# What makes a minibinder better against a BlaI/MecI/CopY family regulator? A mutant-by-mutant walkthrough

The target is a BlaI/MecI/CopY family transcriptional regulator from Nocardiopsis, possibly one domain of it. Proteins of this family are typically DNA-binding repressors. The binder is a 74-residue, three-helix minibinder.

Target: MNDAEDVRICAVFPVPPHRIPAPPTMRLRTAGSHGRGRPMRGLGELEAAIMTALWRADGPLQVRGILETMVYDRELAYTTVMTVTGILHRKGLLEREKVGRAWAYRARETHAEYTARVMGEVLESGPDPGSTLRCFVERFGDEDVARLHHLLHQVGDRRERYRSQDSATTQ

Starting binder: SAQEYRNKQLAIALAKNIIAYHKMGYVSEKDENELLELANLAFNAESQEEFDEYFSEGRKKLMRVLEAAEARRQ

Folding the sequences together gives this model.
């Protein structure tokens, strides 16, 4: 870092042609604080908007595609989405592939899979997951309890089928 | 590393430069898209060699585009 002012881009890049003006002040920012170790969900507002766009997409999106389809309360620069998409990839939340000379991104987990993983992490972070789960279920109305009961039977039936398959092959 | 951090900052700066020249009317939308892809590749480079390749290509292409724009404005 040279001084208290941001490093100007023109000092790092070749001087533009004589009749092309230098752009307005271009700066290399000192790294600011980032939201690290965020608790529940692990996503800031912008990260969540990007993930939502990718969860709704029918296939991988390039940064421009993400920028064009995301819903956010203000206009965003390409560089902002590029940077945060890179962070999400380093966190393991995104996969990427090259399409021509561009990275295209997709969410590694579905929205439901991500949410379930985060719920499990929250449950296990407390001192008594069993008590926490009981309290959670006690907030359910009767219809929700019936729905949960049905889901538990579906999971049990799936696990029983796997055990039966494993038993048939253990000869 | 400090060098990986500096590389990412340079790629961001390249992208910002491209966007600024597009807003100023010196870089077409088509050229902006192509240049931003190079900046993105540099930003996501996994080695110094890969970074140098994409960053250098991006800088050189931007200069050529600006030189062509200068010639047209004379």
């Amino acid at each position: 870092m040279n001084d208290a002012e941001d490093v100007r881009i023109c000092a790092v890049f070749p001087v533009p042609p004589h009749r092309i003006p230098a752009p307005p002040t271009m700066r290399l920012r000192t790294a600011g604080s980032h939201g690290r170790g965020r608790p529940m969900r692990g996503l800031g507002e912008l990260e969540a908007a990007i993930m939502t766009a990718l969860w709704r997409a029918d296939g991988p999106l390039q940064v421009r595609g993400i920028l064009e389809t995301m819903v956010y309360d203000r206009e965003l620069a390409y560089t902002t989405v590029m940077t945060v998409t890179g962070i999400l990839h380093r966190k393991g939340l995104l996969e990427r592939e090259k399409v021509g000379r561009a990275w295209a991104y997709r969410a590694r987990e579905t929205h439901a899979e991500y949410t379930a993983r985060v719920m499990g992490e929250v449950l296990e972070s407390g001192p008594d997951p069993g008590s926490t789960l009981r309290c959670f279920v006690e907030r359910f109305g009767d219809e929700d309890v019936a729905r949960l009961h049905h889901l538990l039977h579906q999971v049990g039936d799936r696990r029983e089928r796997y055990r039966s398959q494993d038993s048939a092959t253990t000869q | 590393s400090a060098q990986e951090y500096r590389n990412k900052q340079l790629a961001i700066a390249l992208a910002k430069n491209i966007i600024a020249y597009h807003k100023m009317g010196y870089v077409s939308e088509k050229d902006e898209n192509e240049l931003l892809e190079l900046a993105n590749l540099a930003f996501n480079a996994e080695s110094q060699e890969e970074f140098d390749e994409y960053f250098s290509e991006g800088r050189k292409k931007l200069m050529r585009v600006l030189e062509a724009a200068e010639a047209r404005r004379q």

The starting site has two parts. One is the target's proline-rich N-terminal stretch, including Ile9, Phe13, Pro14, Pro17 and Pro21. The other combines helix residues Tyr78, Met82 and Thr83 with a strand region carrying Arg96, Lys98, Ala102, Trp103 and Tyr105, plus Arg101 in a nearby loop. So it offers greasy and aromatic surface edged with positive charge. Binder helix 1 lies along both parts, helix 2 mostly covers the second, and helix 3 reaches from the N-terminal stretch to Lys98 and Arg101.

Every effect on binding below comes from a computed interface score, not an experiment, and the structures are models too. Each mutant is compared with the template, meaning the best design so far.

## 1. p.Asn40Asp

Bottom line on p.Asn40Asp, in helix 2: improved binding, by prediction. It becomes the template.

In the starting design, the binder's Asn40 rests against target Met82. Asp40 is about the same size but negatively charged, and it makes only slight contact with Val63, Tyr78, Met82 and Trp103. Elsewhere, binder Tyr54 loses its hydrogen bond to target Lys98. On contacts alone this looks like a loss, so they don't explain the gain.

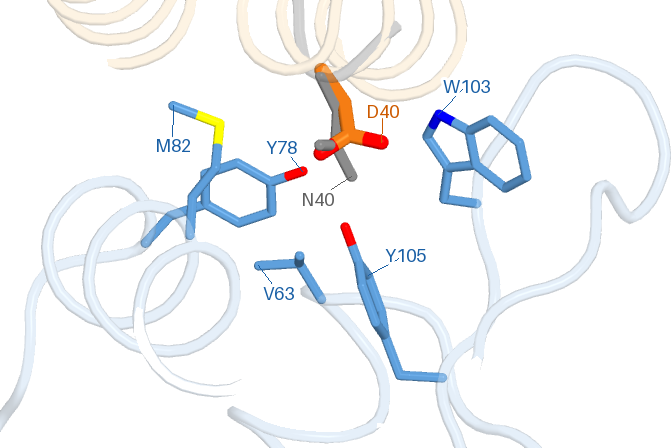
Close-up of p.Asn40Asp, with the old side chain gray, the new one orange and target residues Val63, Tyr78, Met82, Trp103 and Tyr105 blue. Only one of the repeated predictions is pictured each time, with dashes for its possible hydrogen bonds; the text counts only contacts that most of the models share.

## 2. p.Asn17Ser and p.Asn33Asp

Against the target, p.Asn17Ser (helix 1) with p.Asn33Asp (helix 2) makes for an unchanged binder, as modelled. The template stays.

Ser17 keeps Asn17's contact with target Phe13. Asn33 only grazes target Arg64, whereas Asp33 forms a salt bridge with it, as expected for opposite charges. Binder Glu67 also gains contact with Pro17, while binder Ala13 loses Phe13. A new salt bridge, then, doesn't guarantee a better prediction, perhaps because the losses offset it.

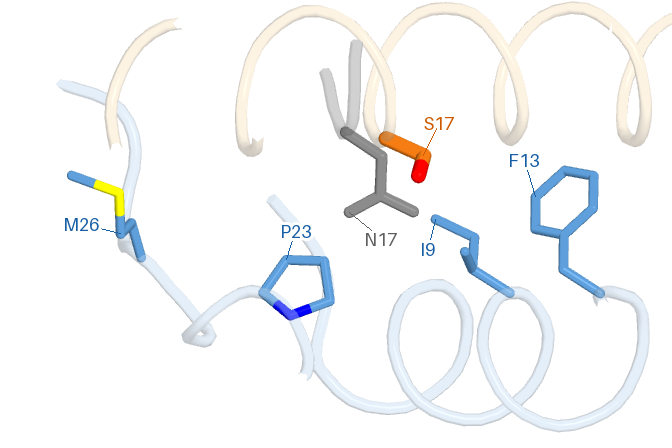
Close-up of p.Asn17Ser with target residues Ile9, Phe13, Pro23 and Met26.

## 3. p.Gln3Glu, p.Ile12Lys and p.Asn17Ser

Against the template, this helix 1 trio is predicted to leave the binder unchanged, so the template stays.

Position 3 has no steady target contact before or after. Ile12 lies against target Thr79; Lys12 touches Thr79, Met82 and Thr83 only lightly. Ser17 now has just a loose hold on Phe13 and Val15. Binder Phe55 and Leu66 also lose their contacts with Val12 and Ile20. The contacts thin out, yet the prediction holds, and they don't say why.

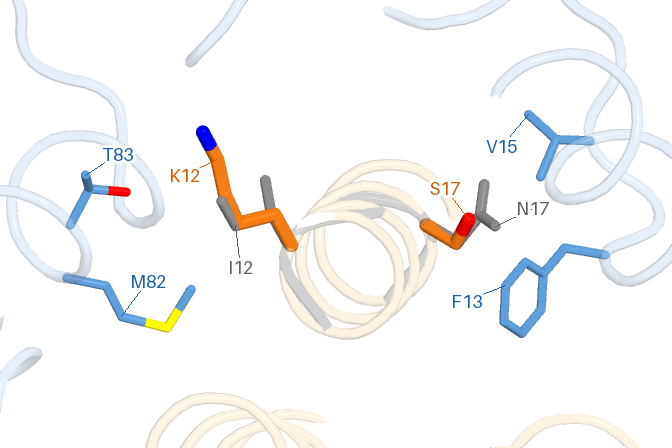
Close-up of p.Ile12Lys and p.Asn17Ser, the old binder laid onto the new pose, with target residues Phe13, Val15, Met82 and Thr83.

## 4. p.Ala13Met, p.Asp40Tyr and p.Arg59Val

The combination of p.Ala13Met (helix 1), p.Asp40Tyr (helix 2) and p.Arg59Val (helix 3) is strongly unfavorable for binding, according to the model. The template stays.

In the template, Ala13 sits against target Phe13, Asp40 lightly touches its four neighbors, and Arg59 leans on Pro14. The mutant has no reliably placed pose, so there are no new contacts to read. Two of the replacements are much bulkier than what they replace, and crowding is a plausible cause, but the three can't be separated.

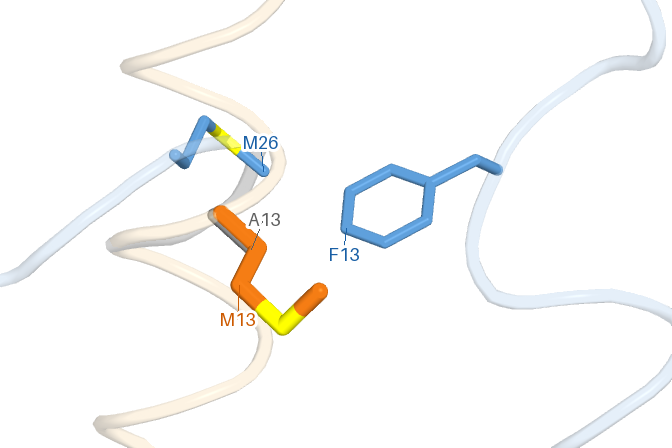
Close-up of p.Ala13Met, the variant laid onto the earlier design's pose, with target residues Phe13 and Met26.

## 5. p.Ile12Lys, p.Asn17Ser and p.Asn44Ala

Here is the call for p.Ile12Lys, p.Asn17Ser and p.Asn44Ala: predicted binding is up. This mutant becomes the template.

Lys12 keeps the contact with target Thr79, and Ser17 keeps Phe13. In helix 2, Asn44 hydrogen-bonds to Arg96 and Tyr105 and lies against Arg96 and Trp103. Ala44 gives up those side-chain interactions, though its backbone hydrogen-bonds to Arg96. Nearby, binder Asn33 gains contact with Arg64, Asp40 with Val63, and Glu67 with Pro17.

The first two replacements were flat in mutant 3 alongside p.Gln3Glu, which touches nothing. That points towards p.Asn44Ala, without isolating it. A small side chain may simply let the neighbors settle better.

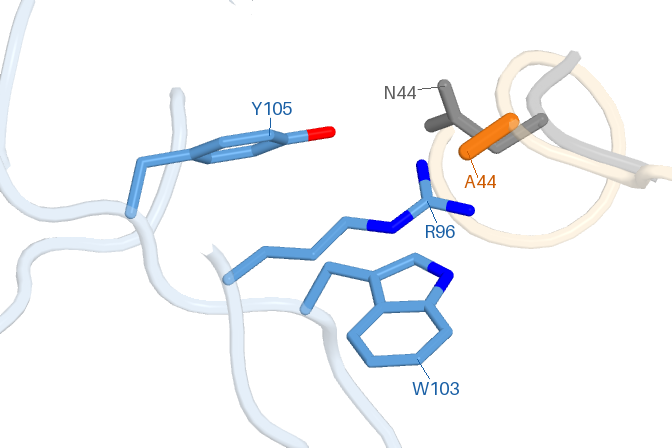
Close-up of p.Asn44Ala with target residues Arg96, Trp103 and Tyr105.

## 6. p.Glu37Asn

Bottom line on p.Glu37Asn, in helix 2: binding unaffected, by prediction. The template stays.

Glu37 rests against target Ala102, and the shorter, uncharged Asn37 does the same. Since this is a single replacement, it is a clean hint that the negative charge at 37 isn't essential.

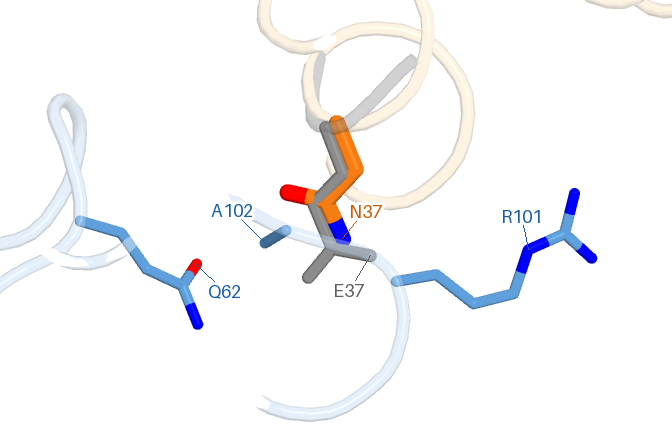
Close-up of p.Glu37Asn with target residues Gln62, Arg101 and Ala102.

## 7. p.Gln9Met, p.Leu10Gly and p.Ala20Ser

Against the target, p.Gln9Met, p.Leu10Gly and p.Ala20Ser, all in helix 1, make for an unchanged binder in the computed ranking. The template stays.

Gln9 has no steady partner, while Met9 reaches target Ile9 and Leu28, a natural match of nonpolar groups. Leu10 sits on target Arg8, but Gly10 has no side chain and only brushes Val12. Position 20 stays at the margin, near Pro23. Binder Lys12 gains a hydrogen bond to Thr83, and Glu67 loses Pro17. The likeliest reading is that gains and losses cancel.

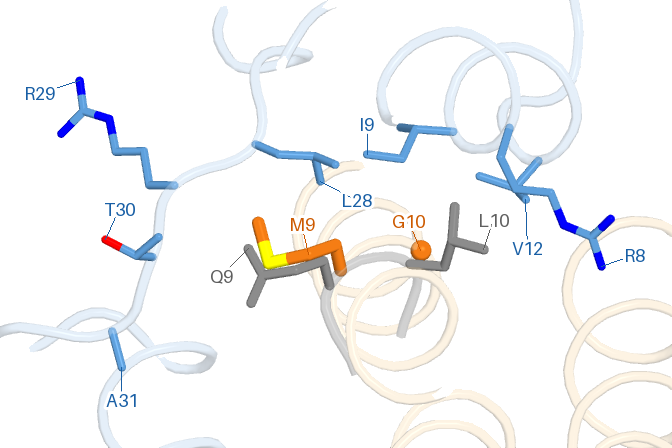
Close-up of p.Gln9Met and p.Leu10Gly with target residues Arg8, Ile9, Val12, Leu28, Arg29, Thr30 and Ala31.

## 8. p.Leu14Met, p.Ile19Glu and p.Leu38His

Against the template, p.Leu14Met and p.Ile19Glu (helix 1) with p.Leu38His (helix 2) are predicted to leave a much poorer binder. The template stays.

Met14 keeps Leu14's contact with target Phe13, and position 38 is only marginally near Arg101 either way. Ile19 lies against Tyr78; Glu19 still does, and its side chain hydrogen-bonds to Tyr78's backbone. But the pose shifts: Lys12 loses Thr79, and Tyr21 trades its contacts at Ile20 and Pro21 for a hydrogen bond to Pro14's backbone. Putting a charge where a greasy side chain met an aromatic ring is the obvious suspect, though not an isolated one.

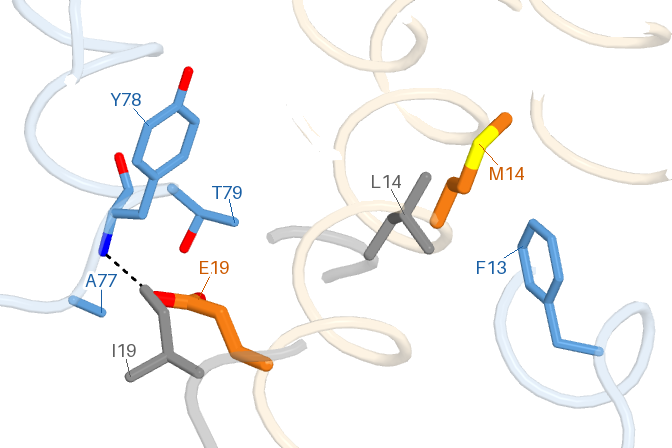
Close-up of p.Ile19Glu and p.Leu14Met with target residues Phe13, Ala77, Tyr78 and Thr79.

## 9. p.Leu36Met

The replacement p.Leu36Met, in helix 2, is unfavorable for binding, by prediction. The template stays.

Both Leu36 and Met36 rest against target Tyr78. What changes is next door: binder Asn33 loses its hydrogen bond and contact with Arg64, and Asp40 loses Val63. Met is nonpolar too, but longer and more flexible, which may disturb those neighbors.

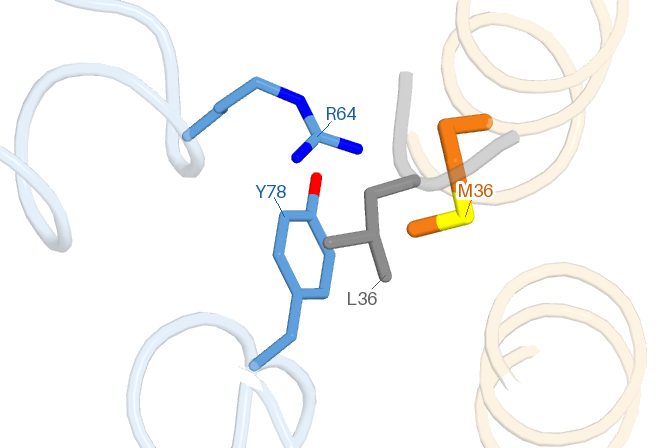
Close-up of p.Leu36Met with target residues Arg64 and Tyr78.

## 10. p.Glu67Val

Here is the call for p.Glu67Val, in helix 3: binding is flat, as computed. The template stays.

Glu67 and Val67 both lie against target Pro17, a nonpolar residue that doesn't need a charged partner. Binder Arg59 gains a hydrogen bond to Ala11's backbone, while Glu70 loses one to Arg19's backbone, which looks like an even trade.

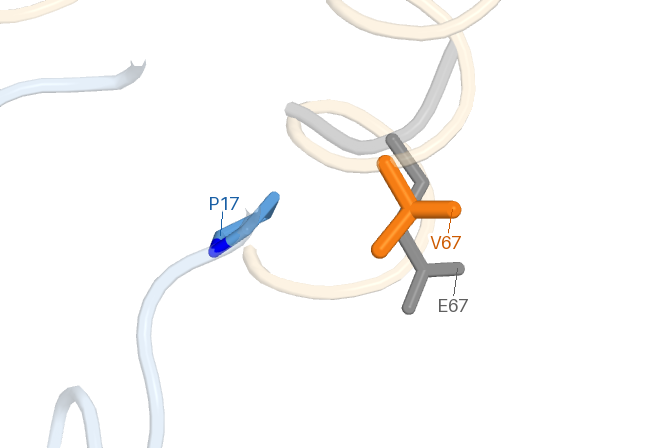
Close-up of p.Glu67Val with target residue Pro17.

## 11. p.Glu37Gln and p.Glu70Lys

Bottom line on p.Glu37Gln (helix 2) with p.Glu70Lys (helix 3): improved binding, by prediction. This mutant becomes the template.

Gln37 keeps Glu37's contact with target Ala102 and adds a hydrogen bond to Gln62. Glu70 touches Pro17, Arg19 and Ile20 and hydrogen-bonds to Arg19's backbone; Lys70 gives that up and merely skims Val7. The pose shifts, and binder Tyr21 leaves Ile20, Pro21 and Pro23. The new bond at 37 may help, but the pair was never split, so neither replacement earns the credit alone.

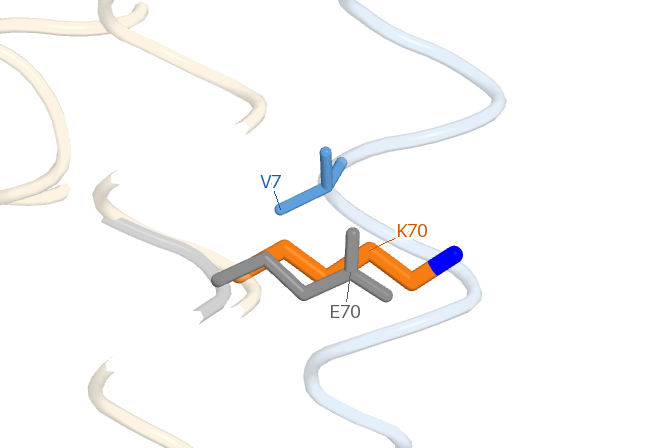
Close-up of p.Glu70Lys, the old binder laid onto the new pose, with target residue Val7.

## 12. p.Ala13Gly

Against the target, p.Ala13Gly, in helix 1, makes for an unchanged binder, as predicted. The template stays.

Ala13 now rests against target Pro14. Gly13 has no side chain and loses that contact, and the pose shifts somewhat. The methyl group evidently contributes little to the prediction.

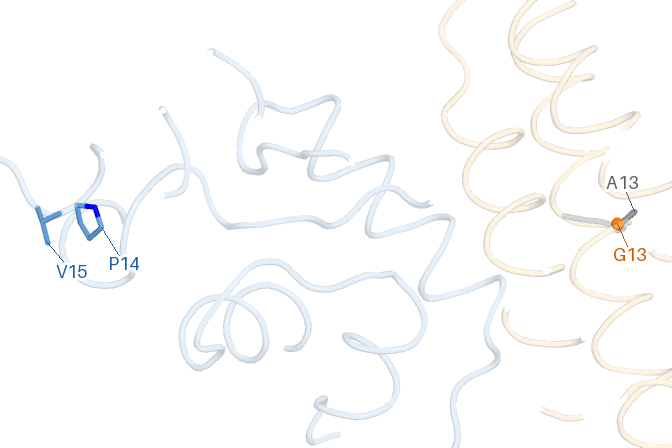
Close-up of p.Ala13Gly with target residues Pro14 and Val15.

## 13. p.Glu29Gln, p.Gln37Met and p.Glu46Ala

Against the template, p.Glu29Gln and p.Gln37Met (helix 2) with p.Glu46Ala (the following loop) are predicted to leave the binder unchanged. The template stays.

Glu29's faint contact with target Arg64 disappears. Met37 loses the hydrogen bond to Gln62 but lies against Arg101 and Ala102. Ala46 can't keep Glu46's salt bridge with Arg96. The pose shifts, Leu41 loses Ala102 and Trp103, and Tyr54 loses its hydrogen bond to Lys98. With so much lost, a flat result is surprising, and the contacts don't account for it.

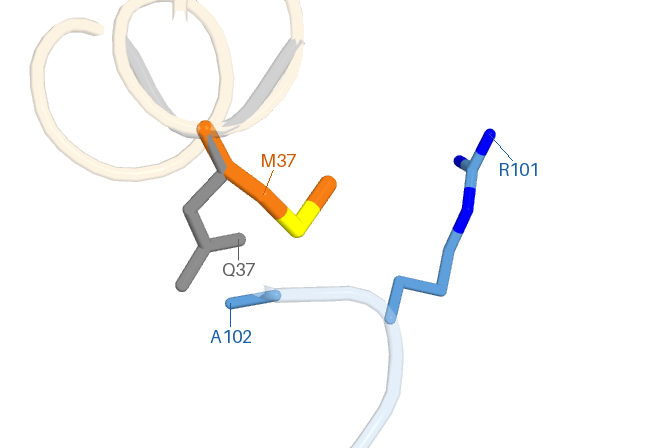
Close-up of p.Gln37Met, the old binder laid onto the new pose, with target residues Arg101 and Ala102.

## 14. p.Tyr21Ser, p.Ala39Val and p.Arg59Leu

The set p.Tyr21Ser (helix 1), p.Ala39Val (helix 2) and p.Arg59Leu (helix 3) is strongly unfavorable for binding in the model. The template stays.

In the template, Tyr21 lies against target Cys10 and Ala11 and hydrogen-bonds to their backbone. Ser21 has no steady contact at all. Val39 gains Met82, position 59 has no steady partner either way, and Asp40 loses its contact with Tyr78 as the pose shifts. Losing a large aromatic side chain is the likeliest cause, though the three came together.

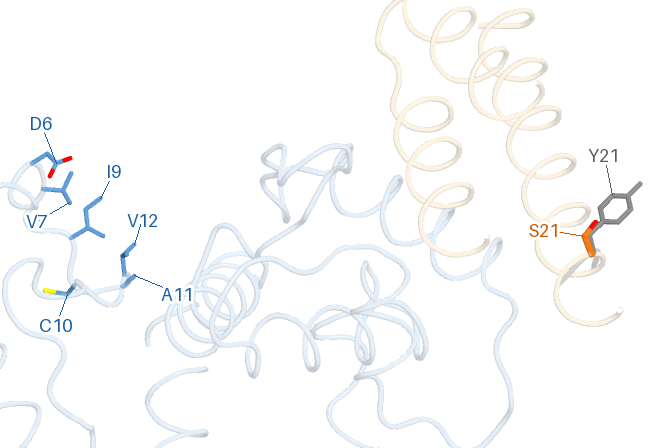
Close-up of p.Tyr21Ser with target residues Asp6, Val7, Ile9, Cys10, Ala11 and Val12.

## 15. p.Phe43Arg and p.Glu57Tyr

Here is the call for p.Phe43Arg (helix 2) with p.Glu57Tyr (helix 3): predicted binding is sharply down. The template stays.

Phe43 sits against target Met82 and Thr83, and Glu57 forms a salt bridge with Arg101. The mutant's placement can't be trusted, so its contacts can't be read. One replacement puts a positive charge in a greasy contact and the other removes a charge pair; either could plausibly hurt.

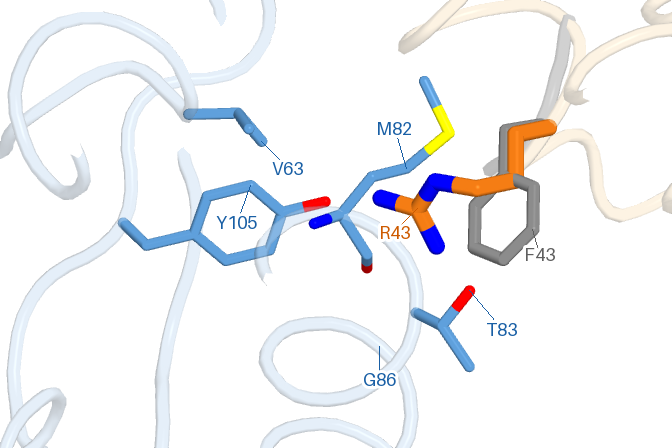
Close-up of p.Phe43Arg, the variant laid onto the earlier design's pose, with target residues Val63, Met82, Thr83, Gly86 and Tyr105.

## 16. p.Lys12Glu

Bottom line on p.Lys12Glu, in helix 1: poorer binding, by prediction. The template stays.

Lys12 rests against target Thr79; Glu12 does too, and adds Met82. The pose shifts, but the listed contacts show no loss to blame. The sign of the charge seems to matter here, for reasons they don't reveal.

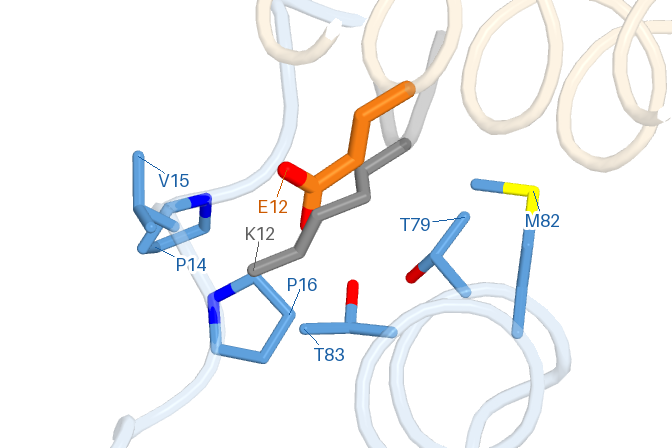
Close-up of p.Lys12Glu with target residues Pro14, Val15, Pro16, Thr79, Met82 and Thr83.

## 17. p.Asn33Asp and p.Asp40Asn

Against the target, p.Asn33Asp with p.Asp40Asn, both in helix 2, makes for a far worse binder, as modelled. The template stays.

Asp40 now touches target Val63 and Tyr78 and hydrogen-bonds to Tyr78, while Asn33 only skims Arg64. The mutant has no dependable pose to compare. Position 33 took Asp without harm in mutant 2, in an earlier template, so suspicion falls on undoing Asp40, but the pair isn't separated.

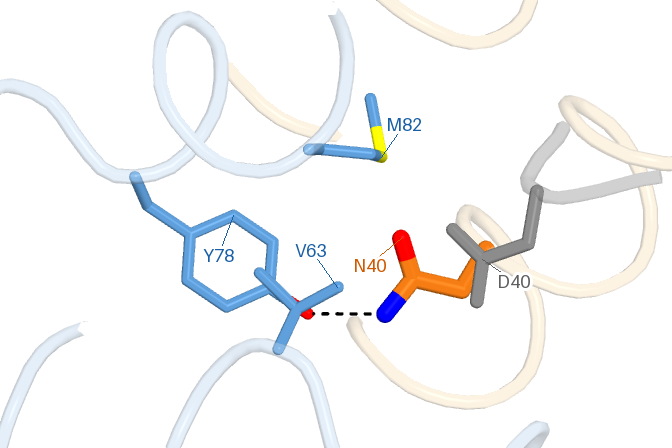
Close-up of p.Asp40Asn with target residues Val63, Tyr78 and Met82.

## The design that comes out on top

The best design is mutant 11, predicted to be far better than the start. It carries p.Ile12Lys, p.Asn17Ser, p.Glu37Gln, p.Asn40Asp, p.Asn44Ala and p.Glu70Lys.

Final binder: SAQEYRNKQLAKALAKSIIAYHKMGYVSEKDENELLQLADLAFAAESQEEFDEYFSEGRKKLMRVLEAAKARRQ

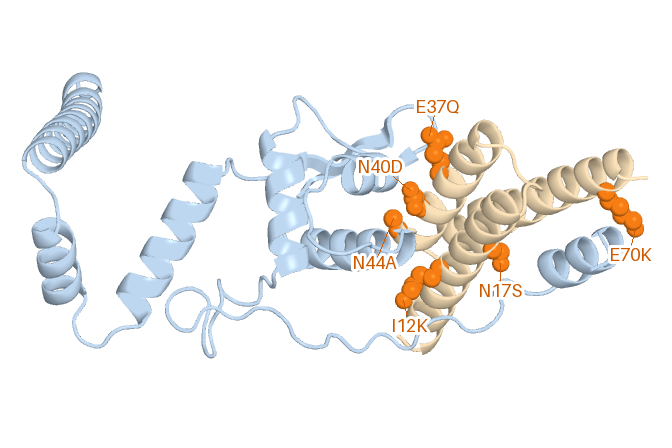
The whole final complex, target pale blue and binder pale orange, with the side chains that differ from the start as orange spheres.

## What this target wants from a binder

The predictions favor a nonpolar core on helices 1 and 2. Leu36 against target Tyr78 has the clearest support, since even Met is worse there. Ile19 on Tyr78 and Phe43 on Met82 and Thr83 fit the same picture, so avoid charge at both, although each was tested only in company. Keep an aromatic residue at 21, where Tyr lies against Cys10 and Ala11; its loss coincides with a large drop.

Around that core, polar choices are specific. Asp40 is favored over Asn on its own evidence, and its hydrogen bond to Tyr78 appears in the final model. At 12, Lys is favored over Glu. At 44, small Ala looks better than Asn, with some doubt. Position 37 is tolerant: Asn matches Glu, and Gln appears in the best design, but its benefit isn't separated from Lys70's.

Acidic residues suit the target's arginines: in the final model Glu32 pairs with Arg64, Glu46 with Arg96 and Glu57 with Arg101. Don't count on any single pair, though. Losing the one at 46 came with no predicted cost, and adding one at 33 brought no gain.

Finally, positions 13 and 67 are forgiving of a smaller side chain, but Met at 13 appeared only in a mutant that failed badly. The predictions favor protecting the core first, then adjusting the edges one replacement at a time.